# Mutations in a minibinder against a Geomicrobium TetR family regulator

The target was a TetR family transcriptional regulator from Geomicrobium.

Target sequence: MDKARQRIMKAAEQLFVQKGFNHVSVREVASRAKCSHTSIYVYFKDKHALLEAIAEKPLATLHASLVEANDLYELAERFVTFGLIHRNLYPLIMTTEAQRLDEGINHELNEWRLMLFTELKEKILAENDQSCSMDVARMVFYQLHGMIMTYVTSEETVEELLERLRPLLRHSVRRLCEGEGT

Starting binder sequence: DDDSDEELERRARRIADDLFQRFGGFVNWFDFNFFFLSFDFDFGDDDREIFRLVIRFYRERRRRR

Computed backbone of the complex, before any changes:
Amino acid sequence: MDKARQRIMKAAEQLFVQKGFNHVSVREVASRAKCSHTSIYVYFKDKHALLEAIAEKPLATLHASLVEANDLYELAERFVTFGLIHRNLYPLIMTTEAQRLDEGINHELNEWRLMLFTELKEKILAENDQSCSMDVARMVFYQLHGMIMTYVTSEETVEELLERLRPLLRHSVRRLCEGEGT
Amino acid sequence: DDDSDEELERRARRIADDLFQRFGGFVNWFDFNFFFLSFDFDFGDDDREIFRLVIRFYRERRRRR
Repeated sequence: MDKARQRIMKAAEQLFVQKGFNHVSVREVASRAKCSHTSIYVYFKDKHALLEAIAEKPLATLHASLVEANDLYELAERFVTFGLIHRNLYPLIMTTEAQRLDEGINHELNEWRLMLFTELKEKILAENDQSCSMDVARMVFYQLHGMIMTYVTSEETVEELLERLRPLLRHSVRRLCEGEGT
Repeated sequence: DDDSDEELERRARRIADDLFQRFGGFVNWFDFNFFFLSFDFDFGDDDREIFRLVIRFYRERRRRR
């Protein structure tokens, strides 16, 4: 394990969460991590590489959790639970540089996002015998994403929020699957 | 070998052209992901290469406008 690498990643995460990805420089990360600007480039080519490193473990953990879900409702609950547990990090890893396909530098974040959406598609297919409109998958994602983003600044506990959200998740999943069936 | 790579590129160009037809010159990563998932890929090595080629060829076409 490399303690300097982890210290740099932690400093970068704190700054990205606090100020937004676009407003953080590598020099600021170096200052927060108490290392030289040159030292950062030993570990990370640029701040995009920092973001990808910060996001890797959380996204891999989420993906593994979604793979293990038994149905669409469980997938949805696991996704929302992840987002609420990681409220500070979720907007950073899910929305940074998501706006433009033609300007991204590194596609690793989007490959993780694609793997998550693949699991969503697979659970919908399993529940609807063989039909899955990608519009249904998109609508499910928008609802989960919207629930998480609605509460990213909430001080309520994860369990308090889930207690309120679970009935809505059940209703939403049922409606979307039934609307697909005709 | 060269024929196999040429086939992969040809397929990726068709997909990139379809993407451009559907969304024009502005597509975000969420739109791209759901569009890409509309094809039945098993996300093996060839599918990862097609994924990367589609992005490259879409960007090339966008620049020509």

All structures and effects on binding described here were predicted by computation, and none was measured.

## Trp29Val and Phe32His

Valine in place of the binder's Trp29, with histidine in place of Phe32, was strongly disfavored by the calculation. Both sites lay in the binder's second helix and had touched target Leu101; the tryptophan had also reached Ala98, His107 and Asn110 and hydrogen-bonded to the target backbone. The candidate had no reliable placement, and neither mutation could be blamed individually.

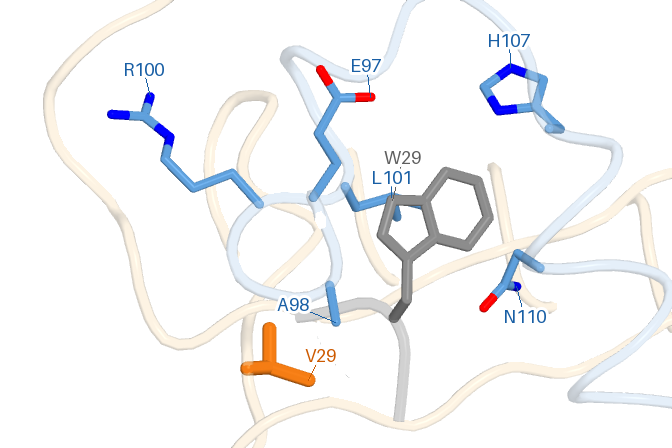
Valine in place of Trp29, overlaid on the earlier pose near target Ala98, Leu101 and His107, with the old side chain gray, the new one orange and target residues blue. Each close-up shows one of several predicted models, with close polar atoms joined by dashes; the text follows the consensus of the predictions, so the two can differ.

## Phe30Val and Phe32Tyr

Valine in place of Phe30 and tyrosine in place of Phe32 were together predicted to destabilize the complex severely. Binder Phe30 had rested against target Met94, Ala98, Phe117 and Phe141. No dependable pose emerged, but valine may have underfilled this hydrophobic patch, or the added hydroxyl may have suited target Leu101 poorly.

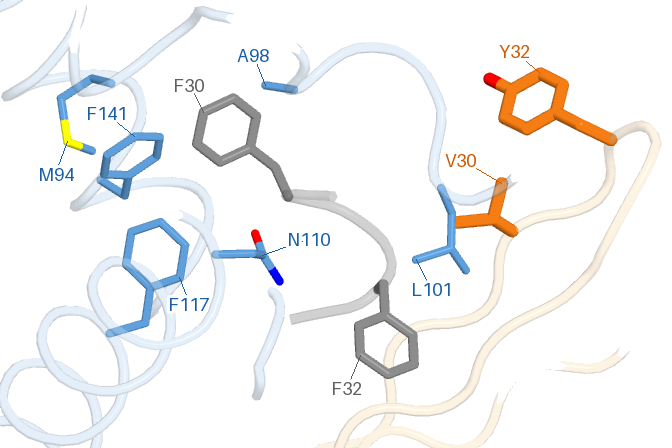
Valine in place of Phe30 and tyrosine in place of Phe32, overlaid on the earlier pose near target Met94, Leu101, Phe117 and Phe141.

## Tyr58Arg

The calculation disfavored arginine in place of Tyr58, in the binder's third helix. The tyrosine had lain against target Leu101, and a flexible, charged side chain was plausibly a poorer cover for leucine than a ring. The new pose was too uncertain to confirm this.

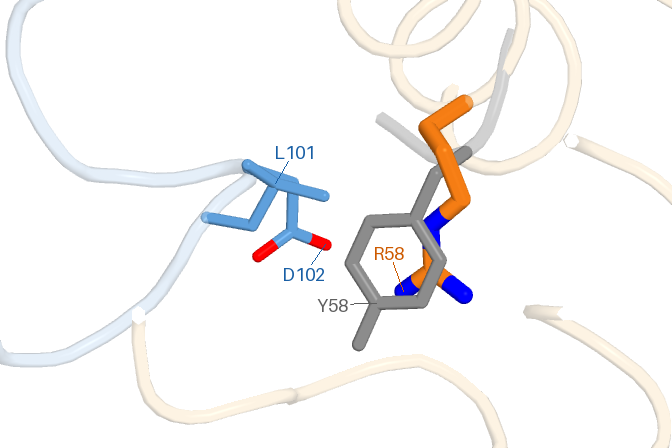
Arginine in place of Tyr58, with target Leu101 and Asp102.

## Val27Phe, Phe36Lys and Arg59Trp

Phenylalanine in place of Val27, lysine in place of Phe36 and tryptophan in place of Arg59 were heavily disfavored in the prediction. In the binder, loop residue Val27 had paired its backbone with target Leu101, Phe36 had covered target Leu114, and Arg59 had hydrogen-bonded to the Leu101 loop. Crowding at that loop or charge beside Leu114 could have been responsible, though no trustworthy pose was obtained.

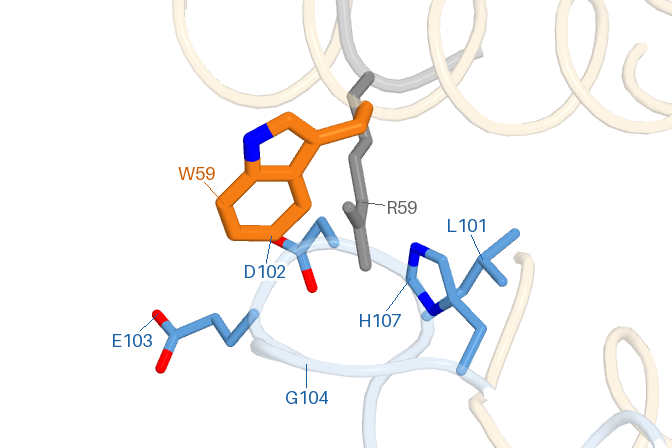
Tryptophan in place of Arg59, overlaid on the earlier pose near target Leu101, Asp102 and His107.

## Phe34Leu, Phe43Tyr and Ile55Trp

A candidate with leucine in place of Phe34, tyrosine in place of Phe43 and tryptophan in place of Ile55 was predicted to destabilize the complex. Binder Phe34 had nestled among target Phe117, Met134, Ala137, Arg138 and Phe141, while Phe43 had touched target Leu114 and Ile55 had met Leu101 and His107. With the pose unresolved, the smaller side chain and the two enlarged ones all remained suspects.

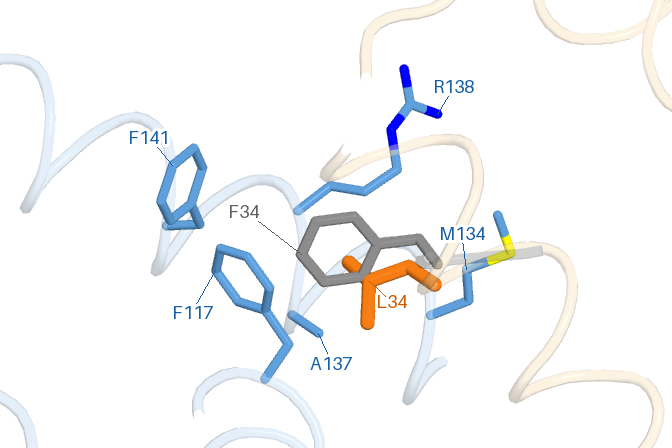
Leucine in place of Phe34, with target Phe117, Met134, Arg138 and Phe141.

## Asn33Tyr, Phe34Ser and Ile55Glu

Tyrosine in place of Asn33, serine in place of Phe34 and glutamate in place of Ile55 were also disfavored by the calculation, which found no convincing pose. Binder Asn33 had hydrogen-bonded to target Asn110 and touched Leu114 and Phe117. The other mutations made hydrophobic contact sites polar, a likely cost that could not be separated from the tyrosine's effect.

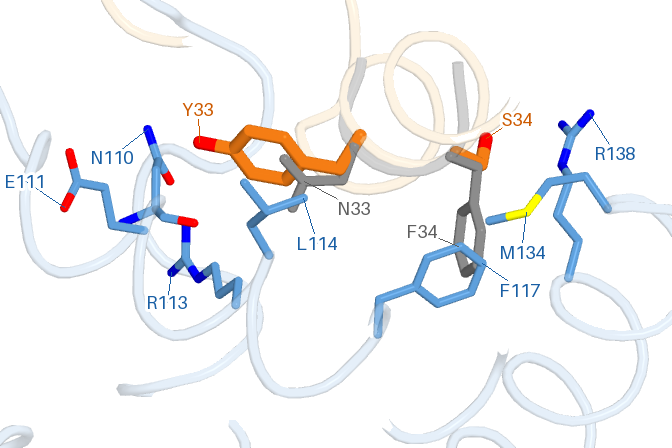
Serine in place of Phe34 and tyrosine in place of Asn33, with target Asn110, Leu114, Phe117 and Arg138.

## Phe43Tyr

On its own, tyrosine in place of the binder's Phe43 was predicted to be highly destabilizing. This loop residue had leaned on target Leu114, where a ring extended by a hydroxyl may not have fitted. The candidate could not be placed reliably, and the old contact hardly explained so large a penalty.

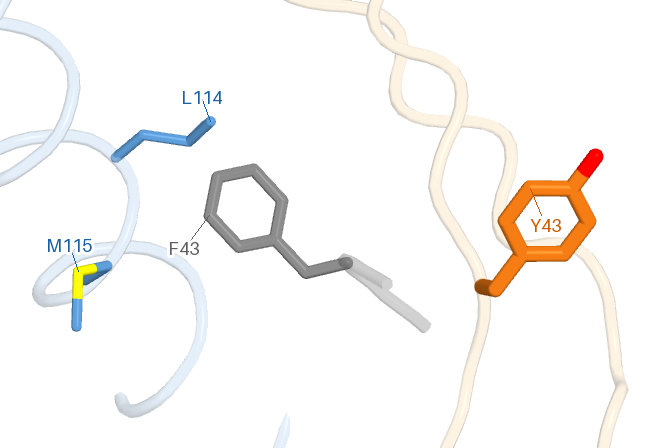
Tyrosine in place of Phe43, overlaid on the earlier pose near target Leu114 and Met115.

## Asn33Ile, Phe43Ser and Arg56Glu

Isoleucine in place of Asn33, serine in place of Phe43 and glutamate in place of Arg56 were predicted to stabilize the complex, and this candidate became the best design so far. Binder Ile33 gave up the hydrogen bond to target Asn110 and lay against Arg113, Leu114 and Phe117, largely nonpolar surroundings that probably suited it. Ser43 lost the contact with target Leu114, and position 56 had no persistent partner before or after. Binder Phe26 and Phe39 also gained contacts, with target Arg100 and Lys121 respectively. No mutation could be credited alone.

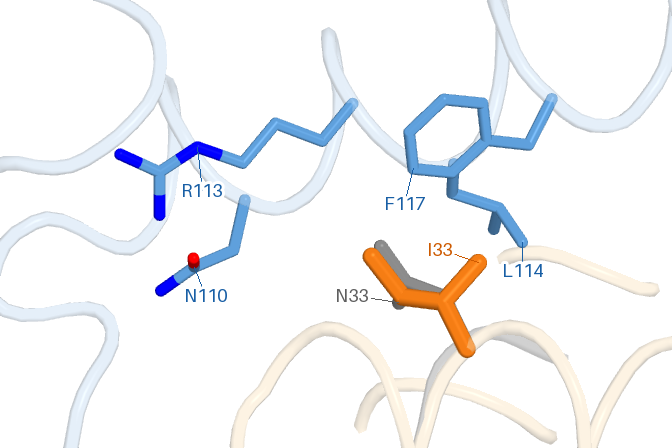
Isoleucine in place of Asn33, with target Asn110, Arg113, Leu114 and Phe117.

## Arg59Met

Methionine in place of the binder's Arg59 left predicted stability essentially unchanged and was not kept. The arginine had hydrogen-bonded to the backbone of target Leu101, Glu103 and Gly104, whereas methionine simply rested on Leu101 and Asp102. Nonpolar contact apparently made up for the lost bonds.

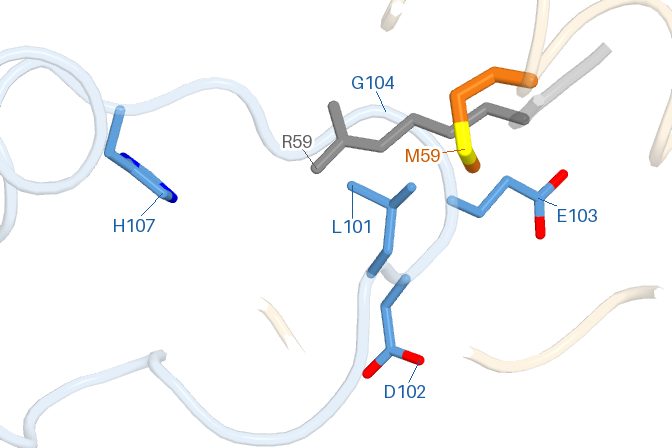
Methionine in place of Arg59, with target Leu101, Asp102, Glu103 and Gly104.

## Trp29His, Phe34Met and Phe51Thr

The calculation strongly disfavored histidine in place of Trp29 combined with methionine in place of Phe34 and threonine in place of Phe51. Binder Phe51, in the third helix, had covered target Glu111 and Leu114. Shrinking three interface aromatics at once may have removed too much packing, but without a credible pose the cost could not be localized.

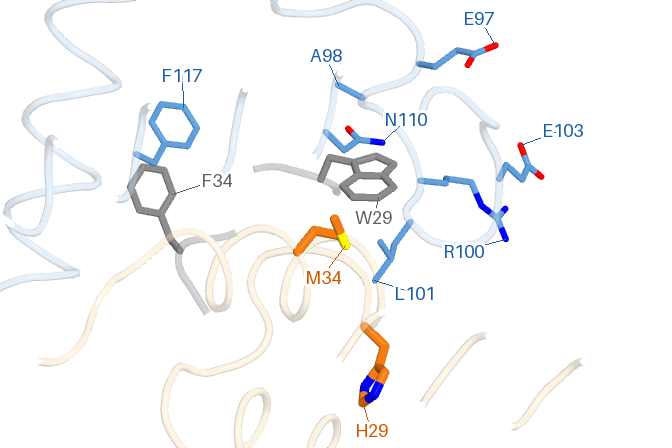
Histidine in place of Trp29 and methionine in place of Phe34, overlaid on the earlier pose near target Ala98, Leu101 and Phe117.

## Arg59Leu

Leucine in place of Arg59 was favored by the calculation and was carried forward. It exchanged the arginine's hydrogen bonds for packing against target Leu101, Asp102 and Glu103, and binder Ile55 regained an earlier contact with target His107. Since methionine had only broken even, hydrophobicity alone seemed insufficient; leucine's compact, branched shape may have matched the loop better.

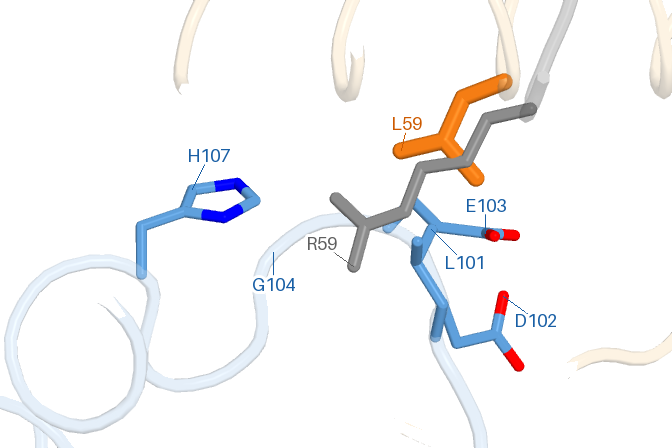
Leucine in place of Arg59, with target Leu101, Asp102, Glu103 and His107.

## Phe30Arg and Arg48Leu

With arginine in place of Phe30 and leucine in place of Arg48, the complex was predicted to be far less stable, and its geometry was uncertain. One mutation brought charge to the binder site facing target Ala98, Phe117 and Phe141, and the other removed a salt bridge to target Glu111. Either could have been costly.

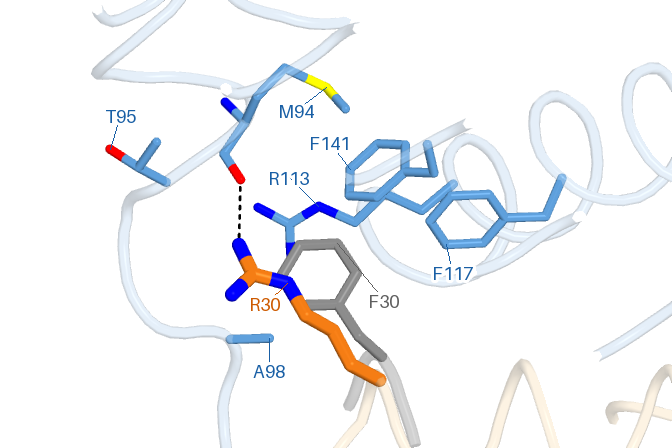
Arginine in place of Phe30, with target Met94, Ala98, Phe117 and Phe141.

## Trp29Ala and Asp42Gly

Alanine in place of Trp29, together with glycine in place of Asp42, was predicted to stabilize the complex, giving a new best design so far. Binder Ala29 kept the backbone hydrogen bond and packing with target Ala98 but shed the ring's contacts with Arg100, Leu101, His107 and Asn110. Binder Ile55 and Leu59 also left target Leu101, and loop position 42 had no lasting contact in either form. The contacts did not explain the gain, but the large ring was evidently dispensable here.

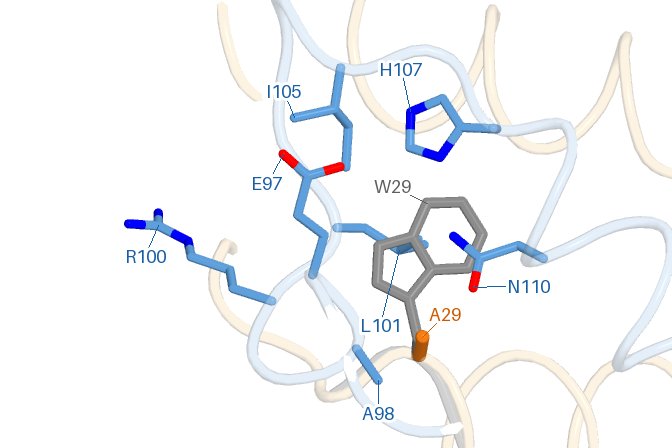
Alanine in place of Trp29, with target Ala98, Arg100, Leu101, His107 and Asn110.

## Leu37Tyr and Phe51Thr

Tyrosine in place of Leu37 and threonine in place of Phe51 were sharply disfavored by the calculation, leaving no well-defined pose. Binder Leu37 had fitted against target Leu114, Phe117 and Thr118, where tyrosine may have been too large. Threonine may also have left target Leu114 poorly covered, though it was never tested alone.

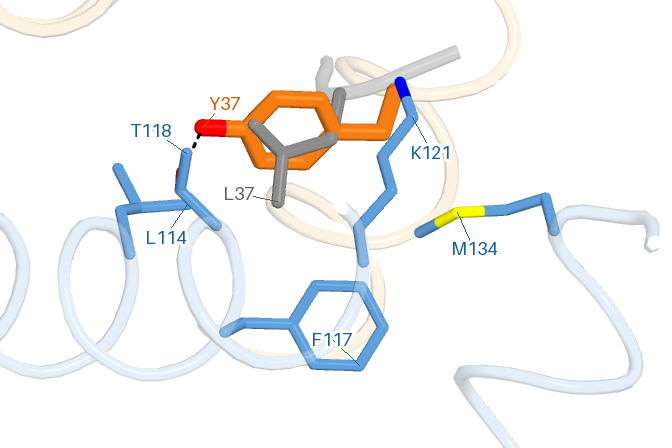
Tyrosine in place of Leu37, with target Leu114, Phe117, Thr118 and Lys121.

## Asn28Trp

Tryptophan in place of the binder's loop residue Asn28 was predicted to destabilize the complex. It lay against target Gln99 and Arg100 but lost the asparagine's hydrogen bond to the Ala98 backbone. Although binder Ala29 gained a backbone bond to target Gln99, Gly25 lost its bond to Arg100, and Phe30 parted from Met94. The bulky ring seemingly disturbed the fit of its neighbors.

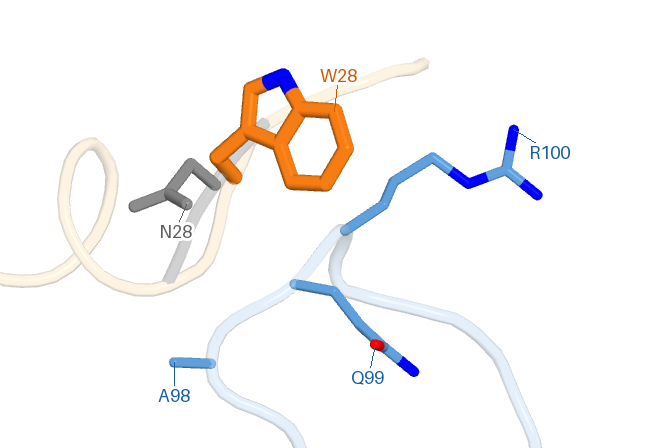
Tryptophan in place of Asn28, with target Ala98, Gln99 and Arg100.

## Arg14Gln and Asp40Gly

The calculation favored glutamine in place of Arg14 with glycine in place of Asp40, and both were retained. Neither original residue had held a stable target contact. Gln14, in the binder's first helix, still had none, and Gly40 only grazed target Lys121. Nearby, however, binder Phe41 gained a backbone hydrogen bond to Lys121, and Ser43 reached target Met115 and Thr118. Glycine may have let this loop settle closer, although its effect was not isolated.

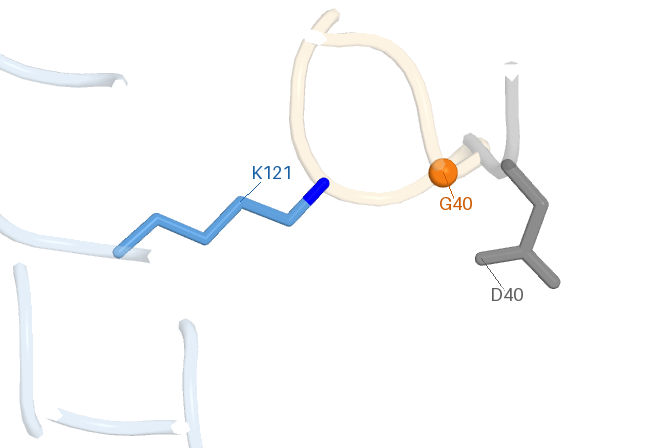
Glycine in place of Asp40, with target Lys121.

## Asn28Asp, Phe34Lys and Arg62Glu

Aspartate in place of Asn28, lysine in place of Phe34 and glutamate in place of Arg62 were predicted to destabilize the complex greatly. Binder Asp28 kept the contact with target Gln99. Lys34 abandoned the phenylalanine's site at target Phe117, Ala137, Arg138 and Phe141, instead touching Met134 and forming a salt bridge with Asp135. Glu62 lost the arginine's salt bridge to target Asp102 and its bond to the Leu101 backbone. The new ion pair apparently could not repay these losses.

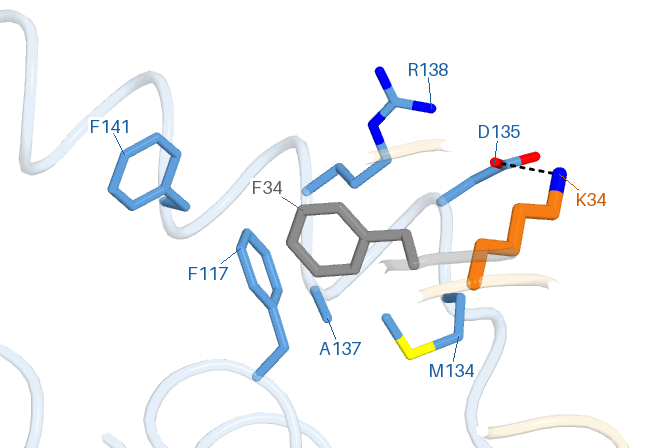
Lysine in place of Phe34, with target Phe117, Met134, Asp135, Arg138 and Phe141.

## What the target wants from a binder

The best design overall carried Gln14, Ala29, Ile33, Gly40, Gly42, Ser43, Glu56 and Leu59. The calculation favored it far above the start and placed its interface with confidence.

Final binder sequence: DDDSDEELERRARQIADDLFQRFGGFVNAFDFIFFFLSFGFGSGDDDREIFRLVIEFYLERRRRR

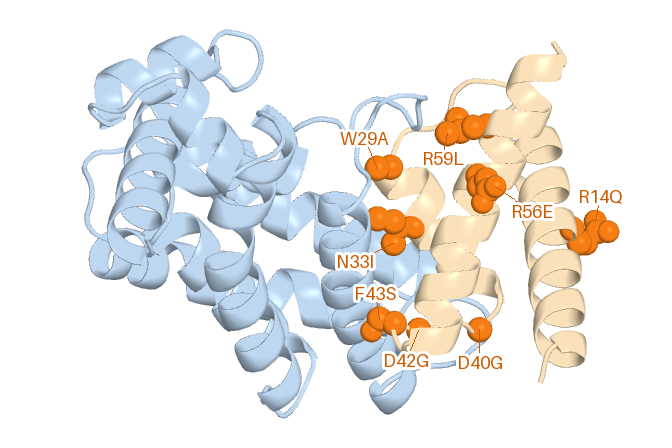
The final complex, with the target pale blue, the binder pale orange and side chains differing from the start as orange spheres.

The predictions favored a hydrophobic second helix in the binder: phenylalanines at 30 and 34 against target Phe117 and Phe141, and Ile33, Phe36 and Leu37 around target Leu114, joined by Phe51 from the third helix. Binder Val27, Phe32 and Tyr58 covered target Leu101, while leucine was the preferred residue tried at 59. Small residues at binder positions 29, 40, 42 and 43 appeared in favored combinations.

Polar contacts bordered this core. The binder's backbone bonded to target Ala98, Arg100, Leu101 and Lys121. Binder Asp31 paired with target Arg138, Arg48 and Arg52 with Glu111, Arg62 with Asp102, and Arg63 with Glu103.

Single mutations argued against tryptophan at binder position 28, tyrosine at 43 and arginine at 58. Less directly, since those changes always came in combinations, the predictions discouraged shrinking Phe30, Phe34 or Phe51, putting charge into the hydrophobic core, and removing the arginines that faced acidic target residues.